The target is diaminopimelate decarboxylase from Actinomycetes, possibly a single domain of it.

Target sequence: MASMTWDTEFECVIRCYLPSLDMDAPLDPDLVLSAFGLDSIGMVGLIASLEQMYGVVFPDEELVPANFATPRAAWATVTSLIAADRLAG

Starting antibody Fv, numbered sequentially along each chain: VH: QVQLVQSGAEVKKPGASVKVSCKASGYTFTDYHIEWVRQAPRQGLEWMGEIKPKNGFARLNQKFKDRVTMTRDTSTSTVYMELSSLRSEDTAVYYCARDEYYQGEAYWGQGTLVTVSS VL: DIVMTQTPLSLSVTPGQPASISCRSSQSVLLSNGYKGLYWYLHKPGQPPQLLIYEISKRYSGVPDRFSGSGSGTDFTLKISRVEAEDVGVYYCMQLDPLFLTFGGGTKVEIK

This is the structural model for those sequences.
């Protein structure tokens, strides 16, 4: 969808795992997170932070590099899980 | 047979807090999310947030995030919505509703009038 | 933030005549899993809101077939083929976004 607006909390969490991104630089939806400092240890922390913040649990099949490569991908993965949780009995 | 029964009307002064209860019956309490919706005089419906009774996780409308707390007690099948730092604009009828998953909110409490006046 | 805009704000209908209510969302109702999170509610005086339509066009159990929903993308319509006295009240569209629920401003329906 055209809007790439994520909430302020999502942006804050993502930025905490990007030591190489200037604090004044915009968080580009297609920014390659690993190029700005997200490593394997950071990835585990990011996933845990998102699970706590949004009340979701990422299933193993969603824990693939592509799902967390960019802010757009991470946001889409989170919102897909929230939608599944709200719509499943 | 599904019922949501809310606590009675409240009159509060600005700056106080109010805690509205919503007691569920006729179904397995932990199987369904509960939404909170309010309507101020001459205004439309406004979603305040939801709570998952199974684990207590709440998702709140950003407008109320700093002032609203939602909790539940599984032993009494009751959810609570607490609104703090009350203002006159918070005068409204507050509803709880059971989420029917993809079908929306089909079962509603009777509403609780909260009046905030100095 | 999602904004849901309803038109008209109110309408008066001769009993037995049709009514049509529009709802426009600032954001597509299509969720990432393909679900279309658009709902219609009726709020009658002195009663809690009642669910009429889910997923754009599906009637909730017990809702008369004179109510029908349609639309796609960001533009939606609720139609009442023949308005009856018990249909008086304020109609709301609502959008399910995975994080939030957002109601439209409401459309008051009255009988002339």
């Amino acid at each position: 969808m055209a809007s790439m607006t994520w909430d302020t909390e999502f942006e804050c969490v993502i930025r905490c795992y990007l030591p190489s991104l200037d604090m004044d630089a915009p968080l580009d939806p297609d920014l390659v997170l690993s190029a700005f400092g997200l490593d394997s240890i950071g990835m585990v922390g990011l996933i845990a932070s998102l699970e706590q913040m949004y009340g979701v649990v990422f299933p193993d099949e969603e824990l693939v590099p592509a799902n967390f490569a960019t802010p757009r991908a991470a946001w889409a993965t989170v919102t897909s899980l929230i939608a599944a949780d709200r719509l499943a009995g | 047979q599904v019922q949501l029964v809310q606590s009675g009307a409240e009159v509060k002064k600005p700056g106080a807090s109010v805690k509205v209860s919503c007691k569920a019956s006729g179904y397995t309490f932990t199987d369904y999310h509960i939404e909170w919706v309010r309507q101020a005089p001459r205004q439309g419906l406004e979603w305040m947030g939801e709570i998952k009774p199974k684990n207590g996780f709440a998702r709140l409308n950003q407008k109320f995030k700093d002032r609203v707390t939602m909790t539940r007690d599984t032993s009494t099948s009751t959810v609570y919505m607490e609104l703090s730092s009350l203002r006159s604009e918070d005068t409204a009828v507050y509803y709880c509703a059971r989420d029917e998953y993809y079908q929306g909110e089909a079962y509603w409490g009777q509403g609780t009038l909260v009046t905030v006046s100095s | 933030d999602i904004v849901m805009t309803q038109t008209p704000l109110s309408l008066s209908v001769t009993p037995g005549q049709p009514a049509s209510i529009s709802c426009r969302s600032s954001q597509s109702v299509l969720l990432s899993n393909g679900y279309k999170g658009l709902y219609w509610y009726l709020h009658k005086p002195g009663q809690p809101p009642q669910l009429l339509i889910y997923e754009i066009s599906k009637r909730y159990s017990g809702v008369p077939d004179r109510f029908s929903g349609s639309g796609s993308g960001t533009d939606f319509t609720l139609k009442i083929s023949r308005v009856e006295a018990e249909d008086v009240g304020v109609y709301y569209c609502m959008q399910l976004d995975p994080l939030f629920l957002t109601f439209g401003g409401g459309t008051k329906v009255e009988i002339k």

All structures and binding effects described here are computed, not measured.

Light L101→N, in CDR-L3, is predicted to strengthen binding. The leucine only grazes target R86, whereas the asparagine hydrogen-bonds to it, and the backbone of light D97 gains a hydrogen bond to the same arginine. A polar amide probably suits this charged neighbor better than a hydrocarbon does. The variant becomes the parent, the design to which further mutations are added.

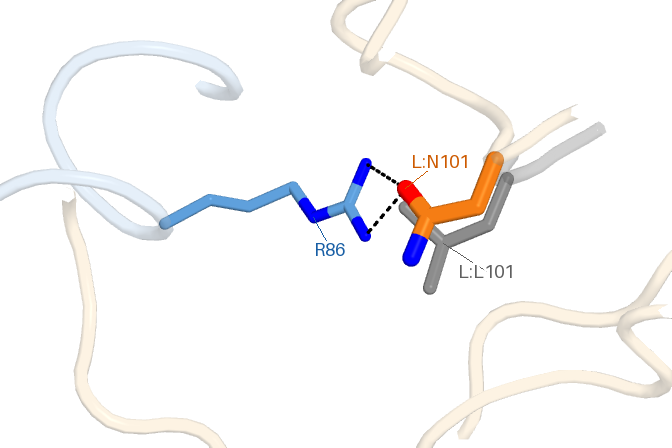
Light L101→N beside target R86, with the old side chain in gray, the new one in orange and the target in blue. Only one of the repeated predictions is pictured each time, with dashes for its possible hydrogen bonds; the text follows the consensus of the predictions, so the two can differ.

Light N33→S leaves predicted binding about the same. This CDR-L1 asparagine brushes target L87, and the serine has no lasting contact. Elsewhere, heavy E35 loses its salt bridge to target R86 and light P98 no longer rests on target I82, apparently at little cost. The parent is kept.

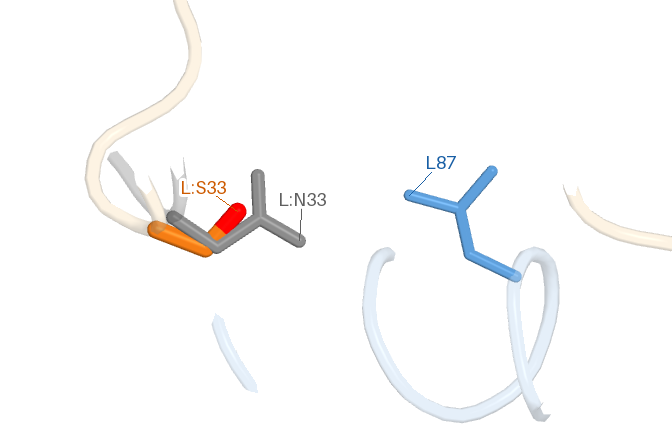
Light N33→S near target L87.

Heavy F57→I is strongly disfavored by the calculation and is dropped. In CDR-H2, the phenylalanine lies against target M53, Y54 and G55, where a helix ends. Isoleucine reaches only G55, and a new contact between heavy Y101 and target R86 does not compensate. A broad, flat ring seems to cover this surface in a way that a branched side chain cannot.

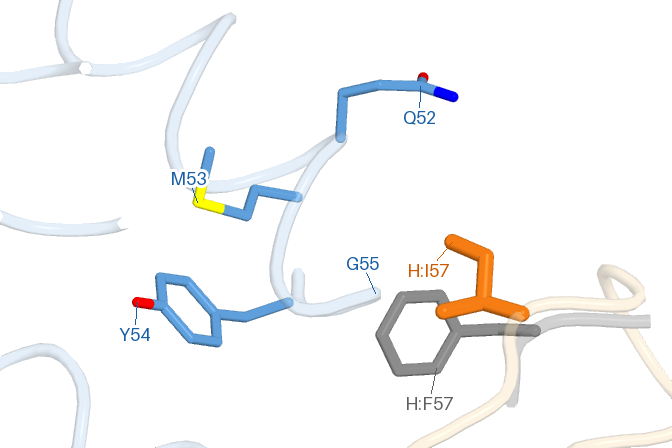
Heavy F57→I with target Q52, M53, Y54 and G55.

Heavy Y102→K, in CDR-H3, is predicted to be harmless. Lysine settles against target L87, which the tyrosine scarcely reaches, presumably using the hydrocarbon part of its side chain. The closer contact brings no clear advantage, so the parent stands.

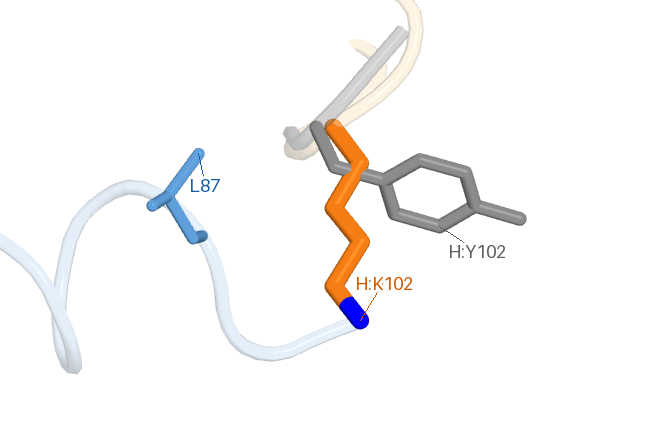
Heavy Y102→K next to target L87.

The calculation is indifferent to heavy E35→D in CDR-H1. Aspartate keeps the negative charge but is a methylene shorter, and the salt bridge to target R86 disappears. That particular bridge therefore appears dispensable. The parent retains glutamate.

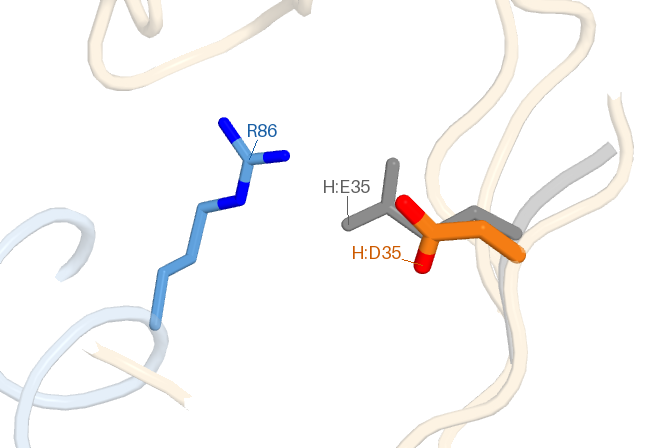
Heavy E35→D and target R86.

Light D97→W gives neither a predicted gain nor a loss, and is not adopted. Both residues hydrogen-bond to target R86 through the backbone, which may explain why such different side chains are tolerated. An added bond from the light F100 backbone to that arginine makes no evident difference.

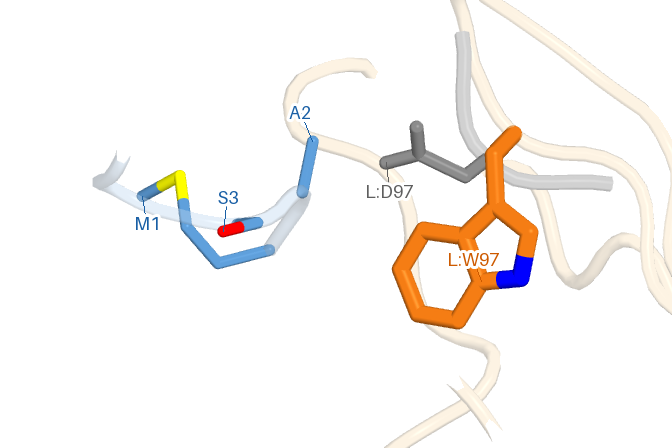
Light D97→W with target M1, A2 and S3.

With heavy F57→N, the variant is expected to be a much weaker binder and is set aside. It cannot be placed reliably on the target, so its contacts are unknown. A small polar amide is probably a poor substitute for the ring that covers target M53, Y54 and G55.

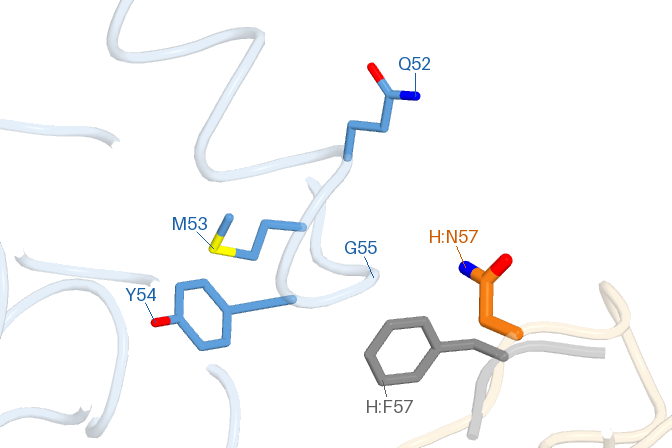
Heavy F57→N with target Q52 through G55.

Combining heavy F57→L with light S32→L produces a large predicted loss, and neither is kept. No trustworthy arrangement of the complex emerges, and the two effects cannot be separated. The light serine only skims target S80 in the parent, while the other heavy F57 variants suggest that removing the ring could be enough to explain the result.

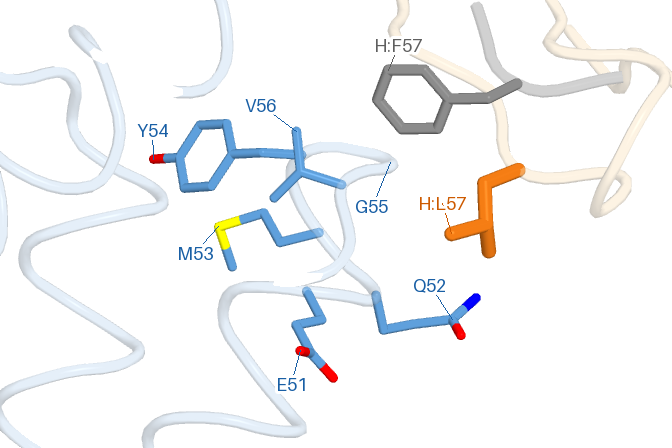
Heavy F57→L with target E51 through V56.

Heavy G56→N and heavy Q103→E together are predicted to be neutral. Neither position, in CDR-H2 and CDR-H3 respectively, holds a stable contact with the target before or after mutation, which plausibly explains the tolerance. Heavy Y102 comes to rest against target L87 without clear benefit, and the parent is unchanged.

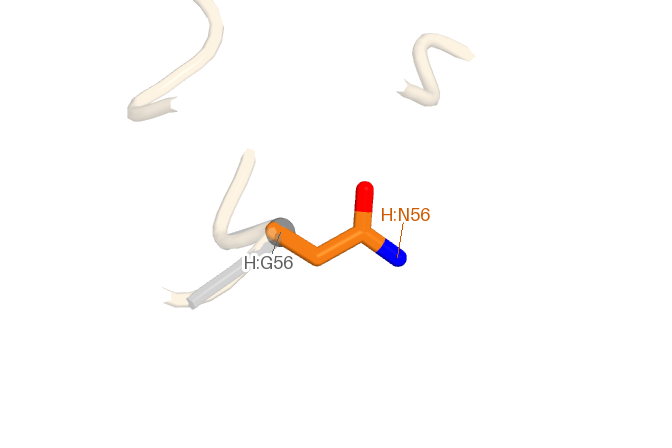
Heavy G56→N, with no target residue near enough to be drawn.

Heavy H33→K is expected to bind about as well as the parent. The CDR-H1 histidine leans on target D85; lysine instead hydrogen-bonds to the backbone of target D85 and R86 and lies along R86 and G89. Heavy R59 and the light F100 backbone also gain contacts with target R86. However, heavy E35 loses its salt bridge, and heavy K52 its hydrogen bond to target G55. These changes may cancel, and the histidine stays.

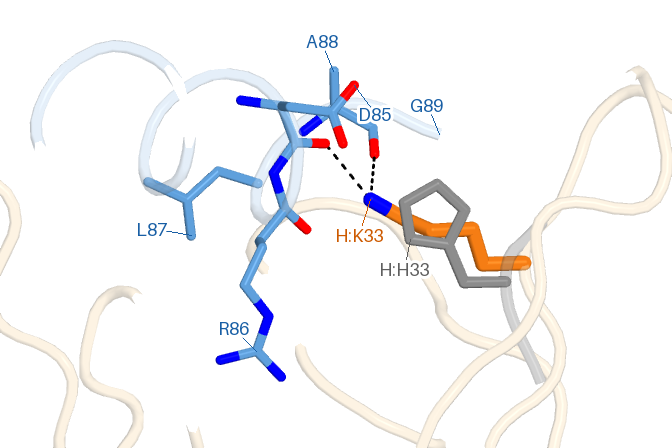
Heavy H33→K beside target D85 through G89.

Heavy K52→F paired with light L31→I is predicted to weaken binding sharply. In the parent, the lysine hydrogen-bonds to the target G55 backbone and forms a salt bridge with target D85, while the leucine makes only glancing contact with target A83 and L87. Phenylalanine can supply neither polar interaction, making it the likelier cause, but the variant has no dependable modelled complex and neither mutation is tested alone. Both are discarded.

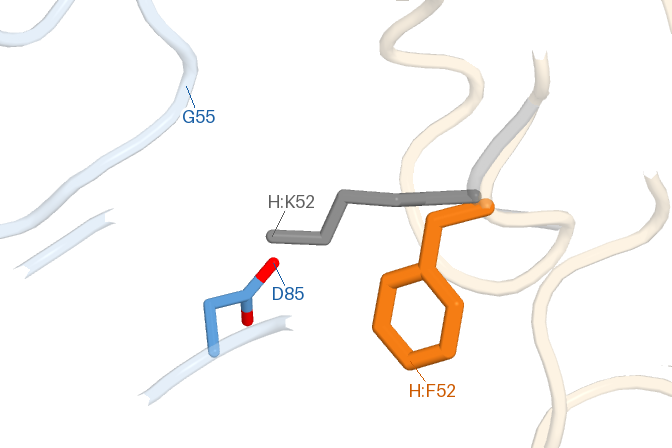
Heavy K52→F, superimposed on the parent's pose, with target G55 and D85.

A large predicted loss follows from heavy F57→V, so phenylalanine remains. The variant's position on the target is uncertain, but valine is probably too short to span target M53, Y54 and G55. Taken with the other replacements here, it suggests that hydrophobicity alone is insufficient and that the ring's size and shape matter.

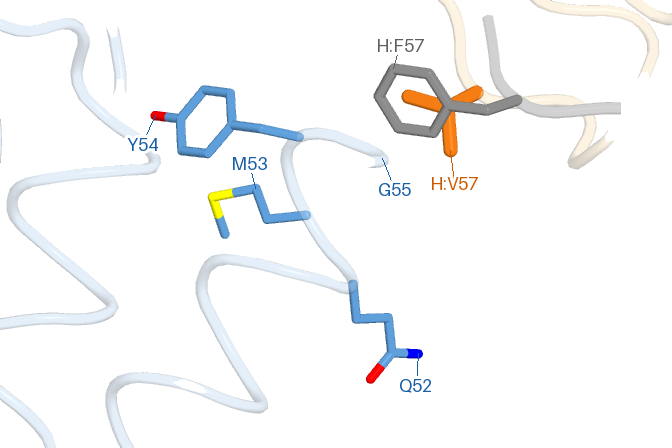
Heavy F57→V with target Q52, M53, Y54 and G55.

Heavy E105→M together with light F100→T is favored by the calculation. In CDR-L3, marginal contact between phenylalanine and target R86 gives way to a hydrogen bond from the threonine backbone, while heavy E35 loses its bridge to that arginine. Heavy position 105 has no persistent target contact with either side chain. Threonine may help the loop fit around the arginine, although similar backbone bonds appear in neutral variants and methionine could act indirectly. The credit belongs to the pair, and both enter the parent.

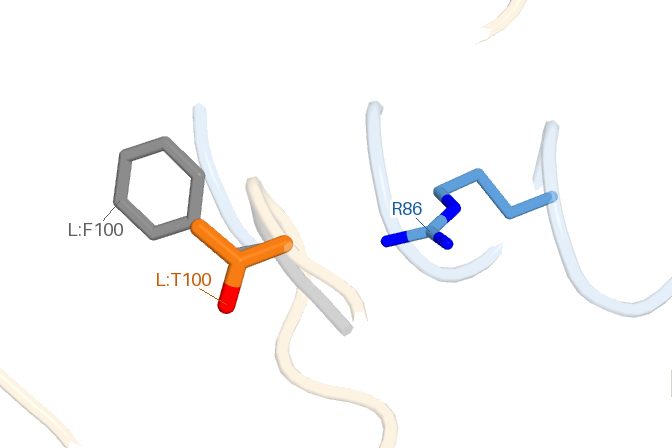
Light F100→T beside target R86.

Heavy Y101→P is predicted to be helpful. The tyrosine spreads over target L87, A88 and G89, whereas proline touches only A88. In exchange, heavy H33 meets target G89 and forms a backbone-to-backbone hydrogen bond with it, and heavy E50 presses against target R86. The compact, rigid residue in CDR-H3 may give the end of the target chain room to settle. This variant is the new parent.

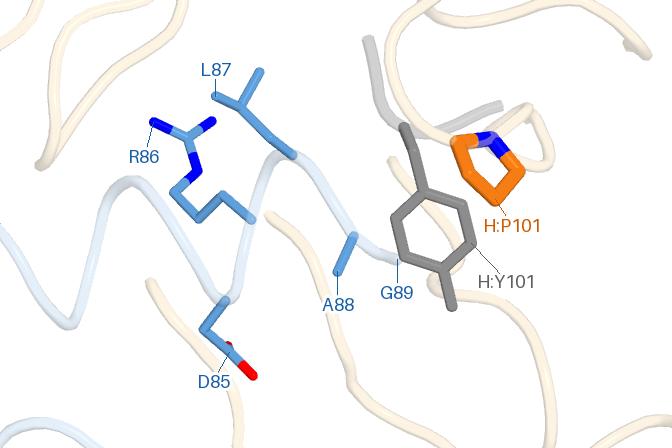
Heavy Y101→P with target D85 through G89.

Light T100→P is predicted to be very harmful. The threonine's backbone hydrogen bond to target R86 vanishes, as does that of light D97, and light P98 loses its hold on target T79 and I82. New contacts from heavy R59, light L31 and light L96 do not make up the difference. Proline restricts the backbone and lacks an amide hydrogen, so it probably distorts a loop that engages the target through its main chain. Threonine is retained.

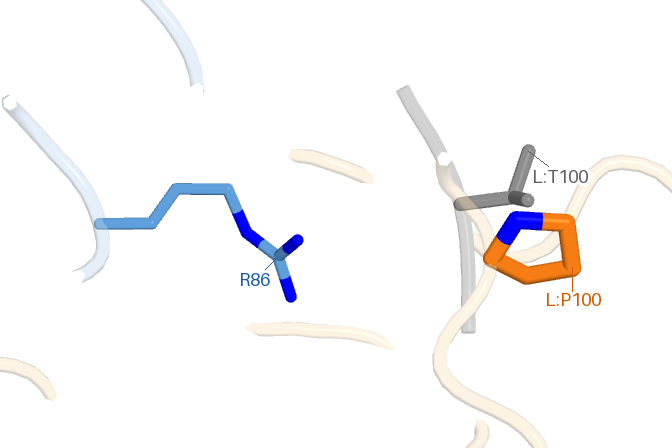
Light T100→P and target R86.

The variant carrying light D97→R and light L99→G is expected to be a weaker binder and is not kept. Light position 97 preserves its backbone bond to target R86, but glycine gives up the leucine's contact with target Y54 and W75 and merely grazes R86. Light P98 also loses a backbone bond to that arginine, and heavy E50 ends up near the like-charged target D85. Since light position 97 tolerates tryptophan, lost hydrophobic contact and a looser loop at the glycine are plausible causes, though the charge reversal may contribute.

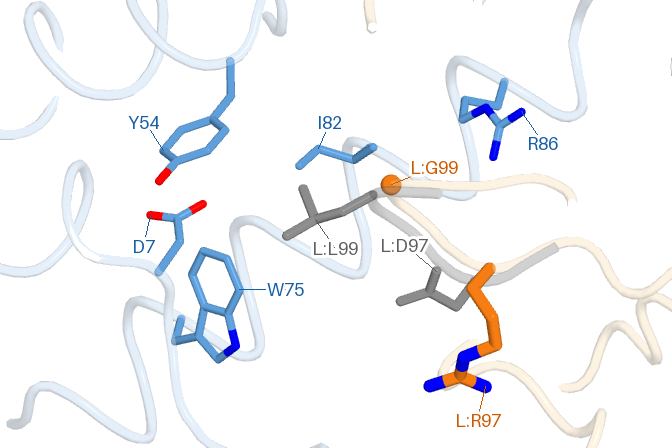
Light L99→G and light D97→R with target D7, Y54, W75, I82 and R86.

Heavy R59→N with light N33→E is disfavored by the calculation, and the parent stands. Despite lying against the like-charged target R86, the heavy arginine hydrogen-bonds to the target Y54 backbone and forms a salt bridge with target D85. Asparagine keeps only a faint contact with target R86, while the light mutation removes a marginal one with target L87. The arginine's lost reach and charge probably matter more, as light position 33 tolerates serine, but an effect of the glutamate cannot be excluded.

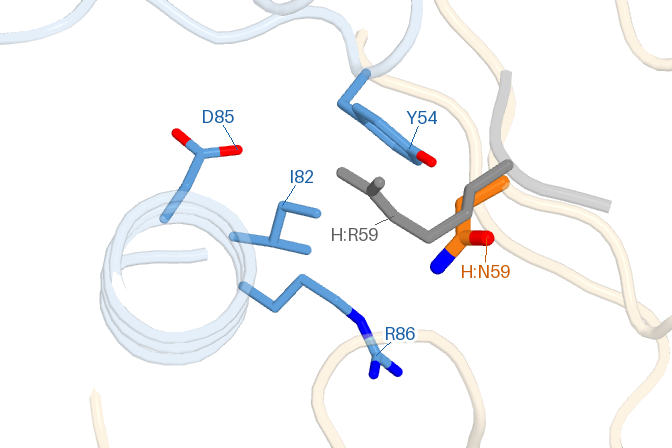
Heavy R59→N with target Y54, I82, D85 and R86.

The best design carries heavy Y101→P, heavy E105→M, light F100→T and light L101→N. It is expected to be a much stronger binder than the starting antibody, and its interface is predicted with confidence.

Final sequence: VH: QVQLVQSGAEVKKPGASVKVSCKASGYTFTDYHIEWVRQAPRQGLEWMGEIKPKNGFARLNQKFKDRVTMTRDTSTSTVYMELSSLRSEDTAVYYCARDEPYQGMAYWGQGTLVTVSS VL: DIVMTQTPLSLSVTPGQPASISCRSSQSVLLSNGYKGLYWYLHKPGQPPQLLIYEISKRYSGVPDRFSGSGSGTDFTLKISRVEAEDVGVYYCMQLDPLTNTFGGGTKVEIK

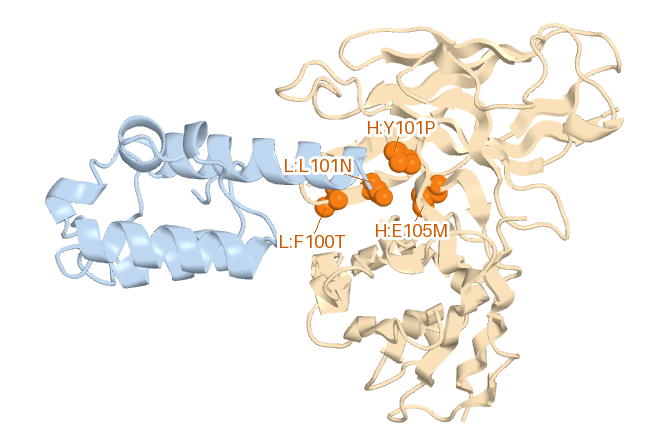
The final complex, with the target in pale blue, the antibody in pale orange and the side chains that differ from the start as orange spheres.

The predictions favor a binder that surrounds target R86 with polar partners: a carboxylate at heavy E50, a small amide at light N101, and the backbone of light D97, P98 and T100. They also favor an aromatic ring at heavy F57 over target M53, Y54 and G55, and a compact proline at heavy position 101 beside target A88. Paired mutations suggest, less directly, keeping long positive side chains at heavy K52 and R59 for target D85 and the backbone of target Y54 and G55, and a hydrophobic one at light L99 against target Y54 and W75.

The calculation argues most clearly against aliphatic or small polar residues at heavy position 57 and proline at light position 100. Extra contacts alone, such as those made by lysine at heavy position 33 or 102, bring no predicted gain.